# Mutating a minibinder against dephospho-CoA kinase

The target is dephospho-CoA kinase from the Bacteroidota/Chlorobiota group, the enzyme that completes coenzyme A synthesis. The binding site combines a β-strand, its flanking loops and a helix bearing both hydrophobic side chains and lysines.

Target sequence: MLKIGITGGIGTGKSEVCKILEESGATVLYADSIAKNLLDSDKSVKSQVKKIFGNEIYDQNDRIDRKLLAKKIFLDSNLKRQLESIVHPVVINFILKAFQEIEEKKDKTVVFVEAALIFETGFNENLNYTIVVDSDIETCIARVMKRDKVSRDDVLNRIKFQVEQKEKIKLADFVIHNNSTIDELKKNVHFIYKLLLKIAEKNYGTKGT

Starting minibinder, 71 residues: QKRRLIRLKDGRGVVAAENPKNYIVFYPSRLREEEEEEEEIDFDEDIEEVEEGLTDEEAIEEVLRLMGLIN

The predicted pose of the binder on its target:
């Protein structure tokens, strides 16, 4: 089974790419959603997070206060790194186990994982191919300003906290340039999905579809 | 919906529609040797070869051939 990573900088439209893939029948795993769920449900993660952030980071229902967490890690890069060191290994193990379970069902020849930090964590070493979704910087800024109702300077500051998009592009196997309409994006996403299905067929043969 | 399959002088492949703003970049070979690849494509200066008027299926077949997966 091919294991495909999808990543991209803020405002590039990687969520739209993933939505189009799912509408085409693909399985997509969302690392951010997995991380959010583990913060609320994994006993070891919760214990370690409480040691670093205090018990008040969790509410009376034992669910994490996401706004308070985001504020604390924005103000303190050391807290951000400590949180990531707790969460990333557990998310990675969850995804690797999910890959095994999906492969054992033998009804999918391609699986996708969407994550912001595929290259930063070295998770790309567990993948057959990586796709970077890219857009012109001005297009990204305009999209984020409109979506989040924030200033240009606020968006530029957020971009500084990510691995530079140029470095991600150098590491990618495929780059989708998303600078036009959703309909044009659909055409390119459908193309790359058909291509990956053919690569899987050549590498592994037909596994059920 | 016609595709253009473009080979760049640095060994990258490009699959484009007729609109040059929307395209897919790929490496057709493992023999990529340069770490200092140019990030921006100059469609006037960087092109080695172009195939035009391809269907998606024709372009996919050519991508597979360039990747060494078919003859």

Everything said here about structure and binding comes from computational prediction, not measurement.

At the start, binder Tyr23 and Val25 pair through their backbones with target His177 and Val175. Binder Ile24 sits against target Asn188, Phe191 and Ile192, while the binder's helix covers target Phe191, Leu195 and Ile199. Each step mutates the incumbent, the best binder so far, and is compared with it.

## The paired strands and adjoining helices

Step 1. For p.Asn22Lys + p.Ile24Arg + p.Glu35Arg + p.Asp56Pro, predicted binding to the target is far lower. The binder adopts a different pose. Its position 22 loses hydrogen bonds to target Asn179 and Ser180, Arg24 leaves the hydrophobic patch for the backbone of target Ile169, and Pro56 cannot keep the salt bridge to target Lys194. Binder position 35 stays off the interface. No single mutation can be blamed.

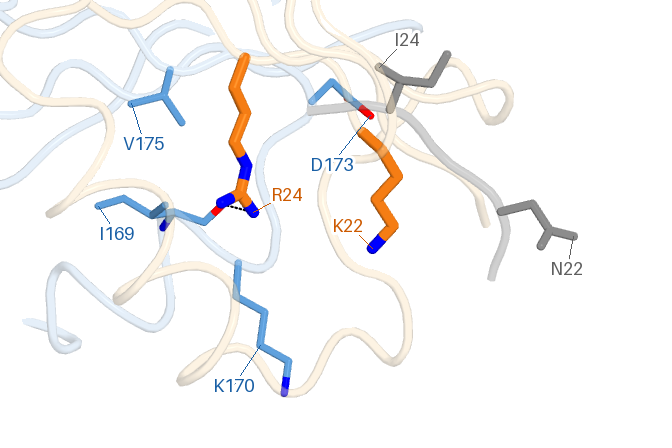
p.Ile24Arg and p.Asn22Lys near target Ile169, Lys170, Asp173 and Val175, with the old binder laid onto the new pose (old side chains gray, new ones orange, target residues blue). In every panel, a dashed line is a polar contact in that particular model; the description keeps to bonds found in a majority of the models.

Step 2. The p.Ala59Gly mutant looks like a wash in the predictions. Without its methyl group, this binder helix position only grazes target Phe191, but binder Val63 now reaches the ring, which may compensate. The starting design remains the incumbent.

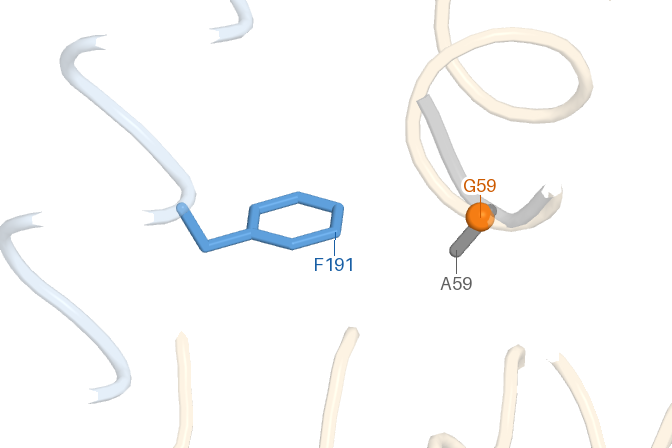
p.Ala59Gly beside target Phe191.

Step 3. Bottom line on p.Tyr23Thr + p.Val25Met + p.Tyr27His + p.Ala59Leu: much poorer predicted binding. The strand pairing survives, binder His27 adds a backbone bond to target Asp173, and binder Met25 rests on target Val175 and His177. Binder Thr23 trades ring packing for a hydrogen bond to that histidine, and Leu59 still meets target Phe191. These contacts do not explain so large a drop.

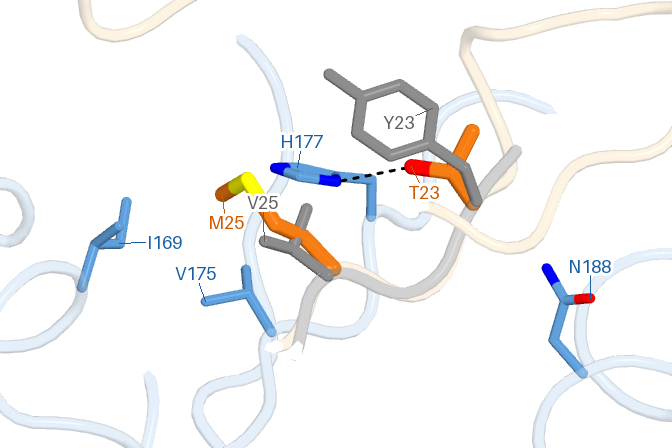
p.Val25Met and p.Tyr23Thr with target Ile169, Val175, His177 and Asn188.

## The loops on either side of the strand

Step 4. Within the binder, the p.Asn22Asp change increases predicted affinity for the target. Loop residue Asp22 keeps the hydrogen bonds to the backbone of target Asn179 and Ser180, and extends its packing from Ser180 to Asn178, Asn179 and Glu184. A carboxylate is a good acceptor for backbone NH groups, which may seat it more snugly. Binder Tyr27 also settles against target Asp173. This mutant becomes the incumbent.

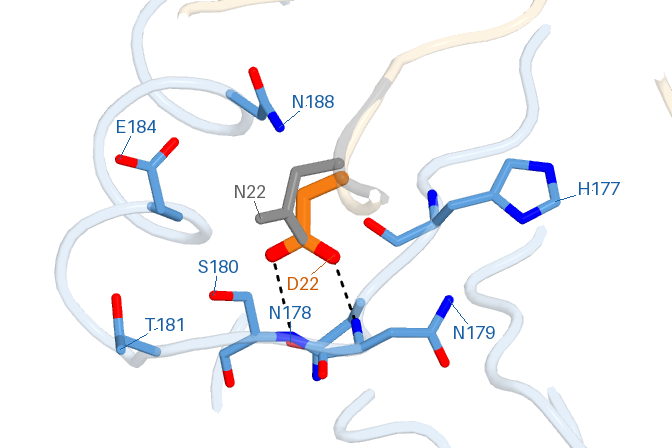
p.Asn22Asp among target His177, Asn178, Asn179, Ser180 and Glu184.

Step 5. For p.Ala17Pro + p.Arg30Glu + p.Glu35Leu + p.Asp56Thr, computed binding is lower. Reversing the charge at binder position 30 removes a salt bridge to target Asp173 and a hydrogen bond to the backbone of target Ala172. Binder Thr56 loses the salt bridge to target Lys194, Pro17 only brushes the target, and Leu35 stays clear. The lost charge pairs are plausible causes, but neither is isolated.

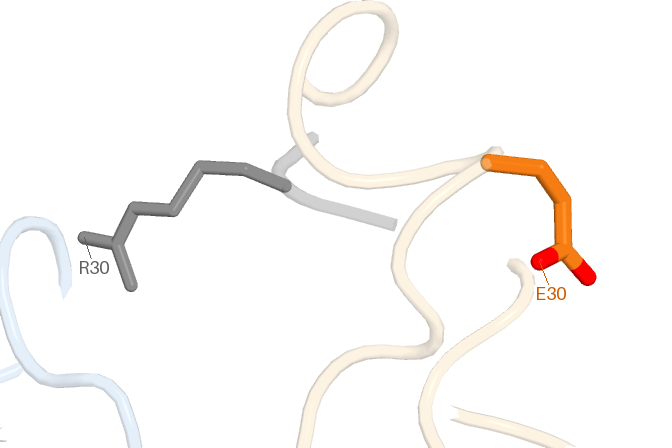
p.Arg30Glu, with the old binder laid onto the new pose and no target residue close enough to draw.

## Around target Asn188 and Phe191

Step 6. The p.Ile24Met mutant looks like a large setback in the predictions. The new side chain still touches target Phe191 and Ile192, but gives up Asn188 for Phe174. Both residues are hydrophobic, so shape probably matters: branched isoleucine suits a β-strand and may fill this niche better than flexible methionine.

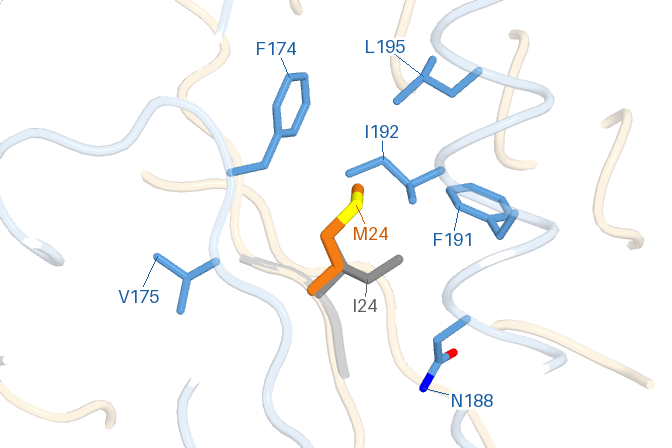
p.Ile24Met among target Phe174, Asn188, Phe191, Ile192 and Leu195.

Step 7. Bottom line on p.Glu18Val + p.Lys21Glu + p.Ile24Asn + p.Glu35Asp: far poorer predicted binding. Polar Asn24 makes only glancing contacts where isoleucine fitted closely. Binder Glu21 loses its position's backbone bond to target Asn179, and binder Asp22 lets go of target Asn178 and Asn179. Binder positions 18 and 35 remain off the interface. Position 24 is a likely contributor, though the loop also suffers.

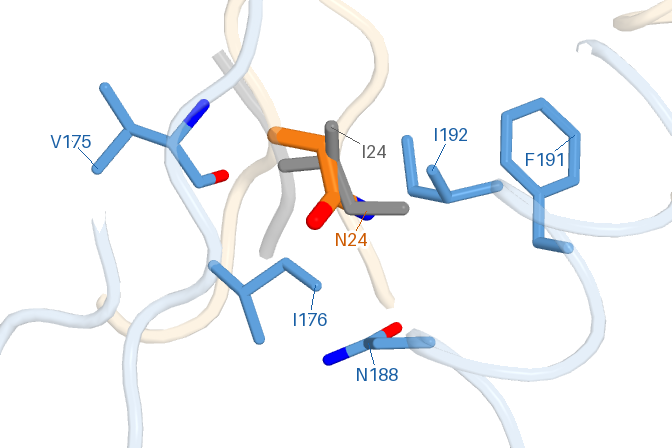
p.Ile24Asn with target Val175, Ile176, Asn188, Phe191 and Ile192.

Step 8. Within the binder, p.Ser29Lys + p.Glu35Leu + p.Asp56Thr + p.Asn71Asp decreases modelled affinity. Of these positions, only 56 has a lasting contact with the target, and threonine there keeps target Phe191 but loses Lys194. Step 5 shares both Thr56 and Leu35, so their effects cannot be separated.

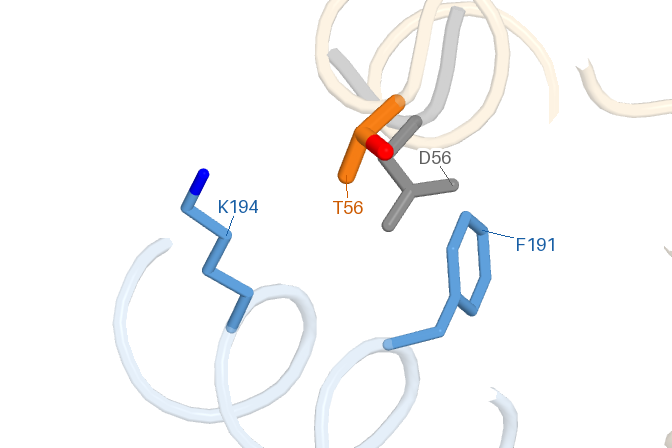
p.Asp56Thr near target Phe191 and Lys194.

Step 9. For p.Ala17Pro alone, predicted binding is lower. Alanine skims target Glu184 and proline also skims Asn188, which explains little. Proline lacks a backbone NH and may strain the binder's second strand. It could account for some of the loss in step 5.

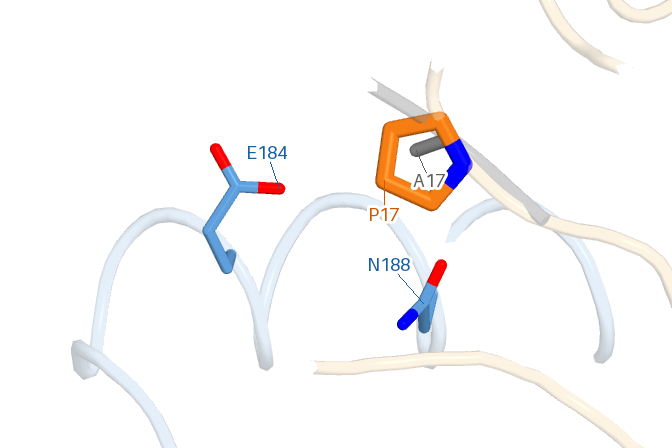
p.Ala17Pro near target Glu184 and Asn188.

Step 10. The p.Asp22Asn + p.Ile24Met + p.Ala59Met + p.Val63Leu mutant looks like a long step backward in the models. Binder Asn22 retains only its contact with target Ser180, and Met24 now misses target Ile192. Binder Met59 and Leu63 both lie against target Phe191, without rescuing the design. The result fits steps 4 and 6, which favor Asp22 and Ile24 individually.

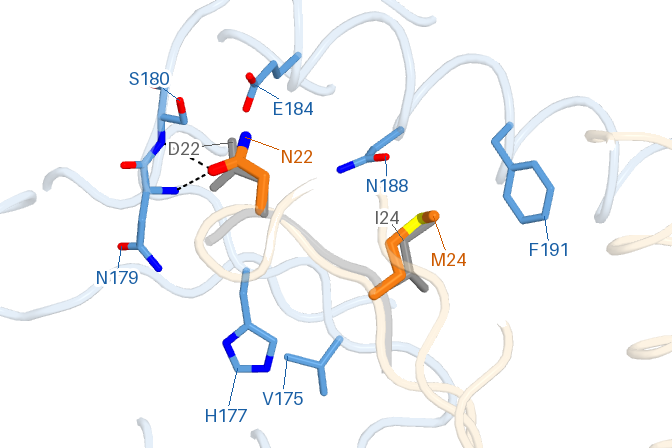
p.Asp22Asn and p.Ile24Met with target His177, Asn179, Ser180, Asn188 and Phe191.

Step 11. Bottom line on p.Arg3Trp + p.Pro20Gly + p.Tyr27Lys + p.Glu51Tyr: improved predicted binding. In the binder's first strand, Trp3 gives up arginine's hydrogen bonds to target Lys187 and Asn188 and lies against Lys187 and Phe191. Its broad ring plausibly suits the lysine's aliphatic stem and the neighboring aromatic.

Glycine may let the binder's loop adjust, since the backbones of Lys21 and Asp22 now bond to target Glu184, although Asp22 sits near that like charge. Binder Lys27 exchanges contact with target Asp173 for a bond to the backbone of Lys170, and Tyr51 stays clear. Binder Ile24 and Asp56 both lose touch with target Phe191. Credit belongs to the set, and all four mutations enter the incumbent.

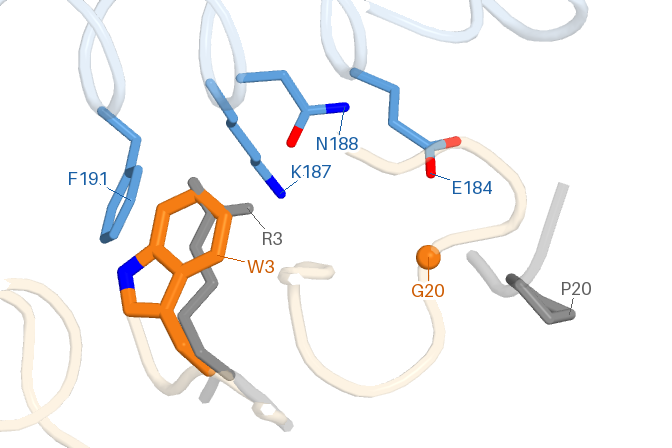
p.Arg3Trp and p.Pro20Gly with target Glu184, Lys187, Asn188 and Phe191.

## Along the target's helix and strand

Step 12. Within the binder, p.Leu69Ile leaves predicted affinity essentially unaltered. Either isomer rests against target Ile199, suggesting that this spot near the binder's end is less particular about shape than position 24.

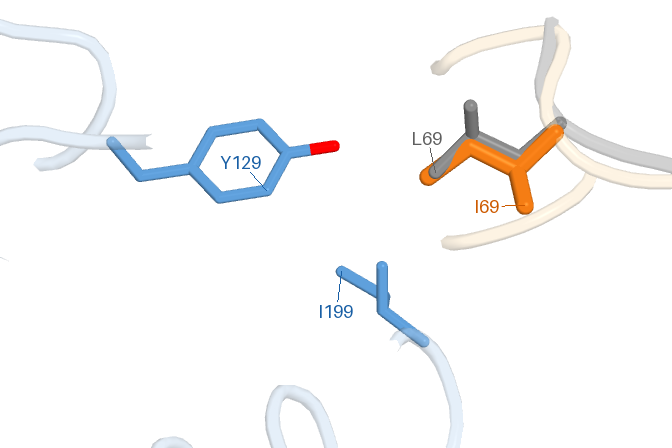
p.Leu69Ile near target Tyr129 and Ile199.

Step 13. For p.Val25Ser, computed binding is steady. The backbone pairing with target Val175 persists, and the hydroxyl adds a hydrogen bond to target His177. That bond may only offset the loss of a good strand-forming residue. The incumbent keeps valine.

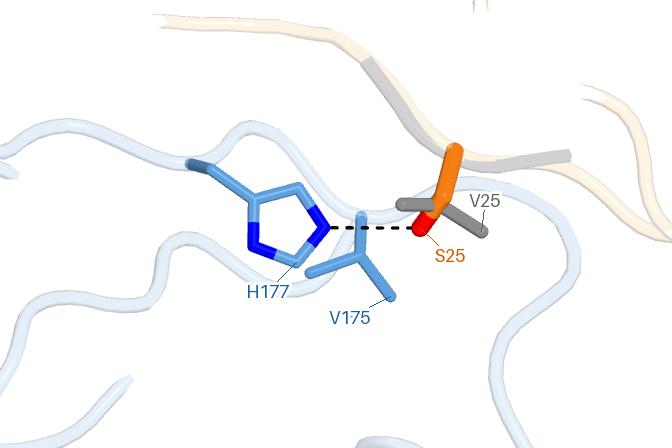
p.Val25Ser beside target Val175 and His177.

Step 14. The p.Arg32Lys mutant looks like a draw in the predictions. Binder Lys32 forms a salt bridge to target Asp173 that arginine did not, and binder Lys27 gains bonds to the backbone of target Ile169 and Asp173. Exposed charge pairs compete with water, which may explain why the new one adds little.

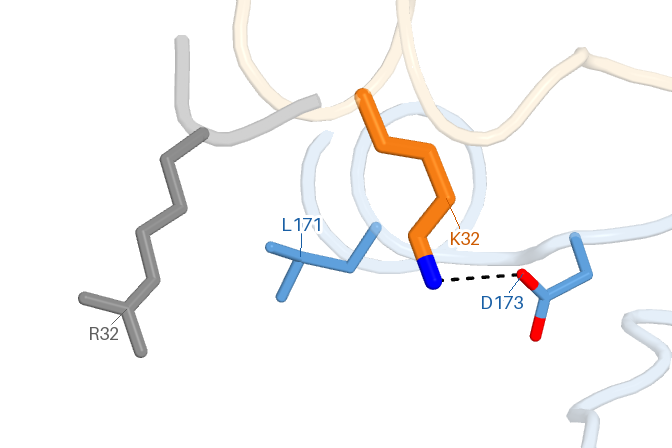
p.Arg32Lys near target Leu171 and Asp173, with the old binder laid onto the new pose.

Step 15. Bottom line on p.Glu57Asp: predicted binding about the same. This binder helix position goes from no lasting contact to a salt bridge with target Lys194. That lysine already pairs with binder Asp56, so a second partner may be redundant.

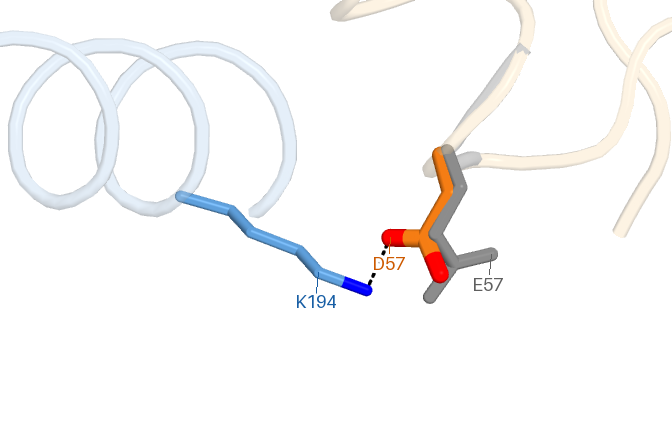
p.Glu57Asp beside target Lys194.

Step 16. Within the binder, p.Gln1Met + p.Val15Ile + p.Glu33Trp + p.Asp56Ser does not appreciably alter expected affinity. Met1 keeps contact with target Lys187 but loses the hydrogen bond, Ile15 meets target Phe191 as valine did, and Trp33 stays off the interface. Ser56 replaces the salt bridge to target Lys194 with a hydrogen bond, so a charge there appears dispensable in this combination.

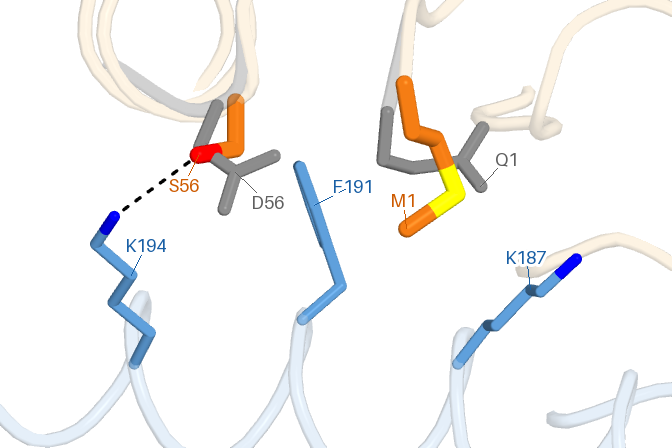
p.Asp56Ser and p.Gln1Met with target Lys187, Phe191 and Lys194.

Step 17. For p.Glu38Val, modelled binding holds level. Glutamate in this binder loop has no persistent partner, and valine merely brushes target Lys170, probably burying too little surface to matter.

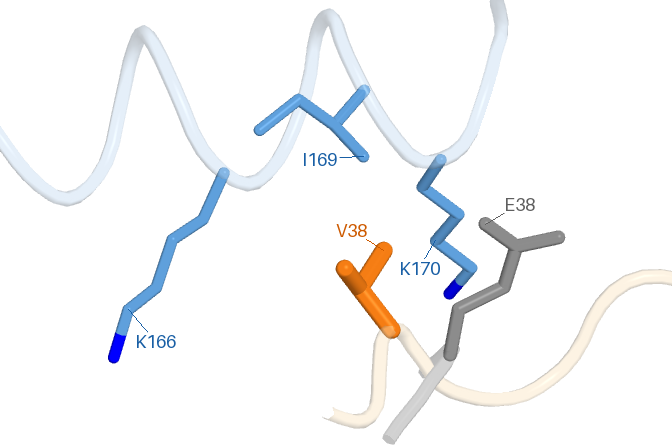
p.Glu38Val near target Lys166, Ile169 and Lys170.

Step 18. The p.Arg30Val + p.Glu36Phe + p.Ala59Val + p.Leu64Lys mutant looks like a wash in the predictions. Binder Arg30 is already disengaged in this incumbent, and valine is too. Binder Phe36 loses a backbone bond to target Lys170, and Lys64 keeps target Ile199 but loses Leu195. Binder Val59 stays on target Phe191, which regains binder Ile24 and loses Val63. These shifts may balance out.

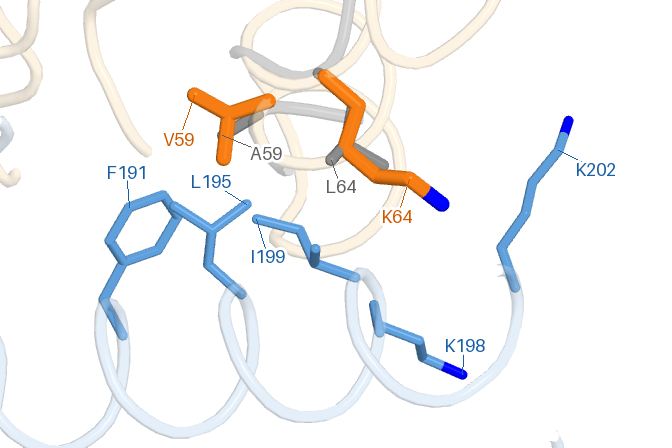
p.Leu64Lys and p.Ala59Val with target Phe191, Leu195, Lys198, Ile199 and Lys202.

## The interface as a whole

The best design is the incumbent from step 11, carrying p.Arg3Trp + p.Pro20Gly + p.Asn22Asp + p.Tyr27Lys + p.Glu51Tyr. It is predicted to bind far better than the start, with a confidently modelled interface.

Final sequence: QKWRLIRLKDGRGVVAAENGKDYIVFKPSRLREEEEEEEEIDFDEDIEEVYEGLTDEEAIEEVLRLMGLIN

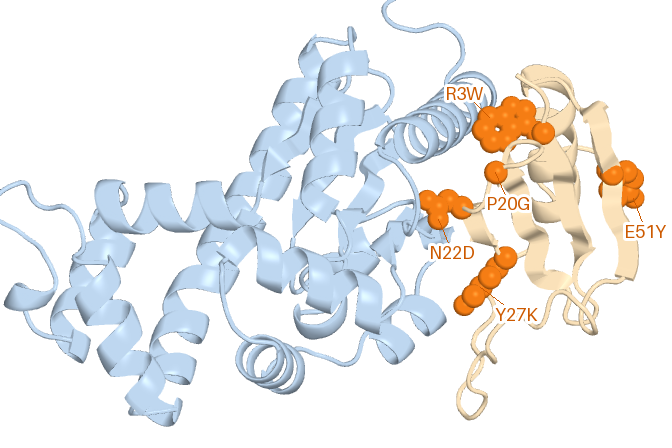
The whole final complex, target pale blue and binder pale orange, with side chains that differ from the start as orange spheres.

The predictions favor a binder strand whose positions 23 and 25 pair with target His177 and Val175, with Phe26 against target Phe174. The clearest side-chain preferences are isoleucine at binder position 24, against target Asn188 and Ile192, and aspartate at 22, bonding to the backbone of target Asn179 and Ser180. Binder Trp3 over target Lys187 and Phe191 is favored as part of a set with Gly20, Lys27 and Tyr51.

Along the target's helix, the models keep hydrophobic binder residues at 60, 63, 64 and 69 over Phe191, Leu195 and Ile199, although lysine at 64 is tolerated in one combination. Small residues suffice at binder position 59, and aspartate or serine at 56 can engage target Lys194.

The predictions argue against replacing binder Ile24, even with hydrophobic methionine, and against proline at 17. Threonine at 56 and leucine or methionine at 59 appear only in poorer combinations, so they are suspect without being individually tested. Extra surface salt bridges and hydrogen bonds, at binder positions 25, 32 and 57, bring no clear predicted gain.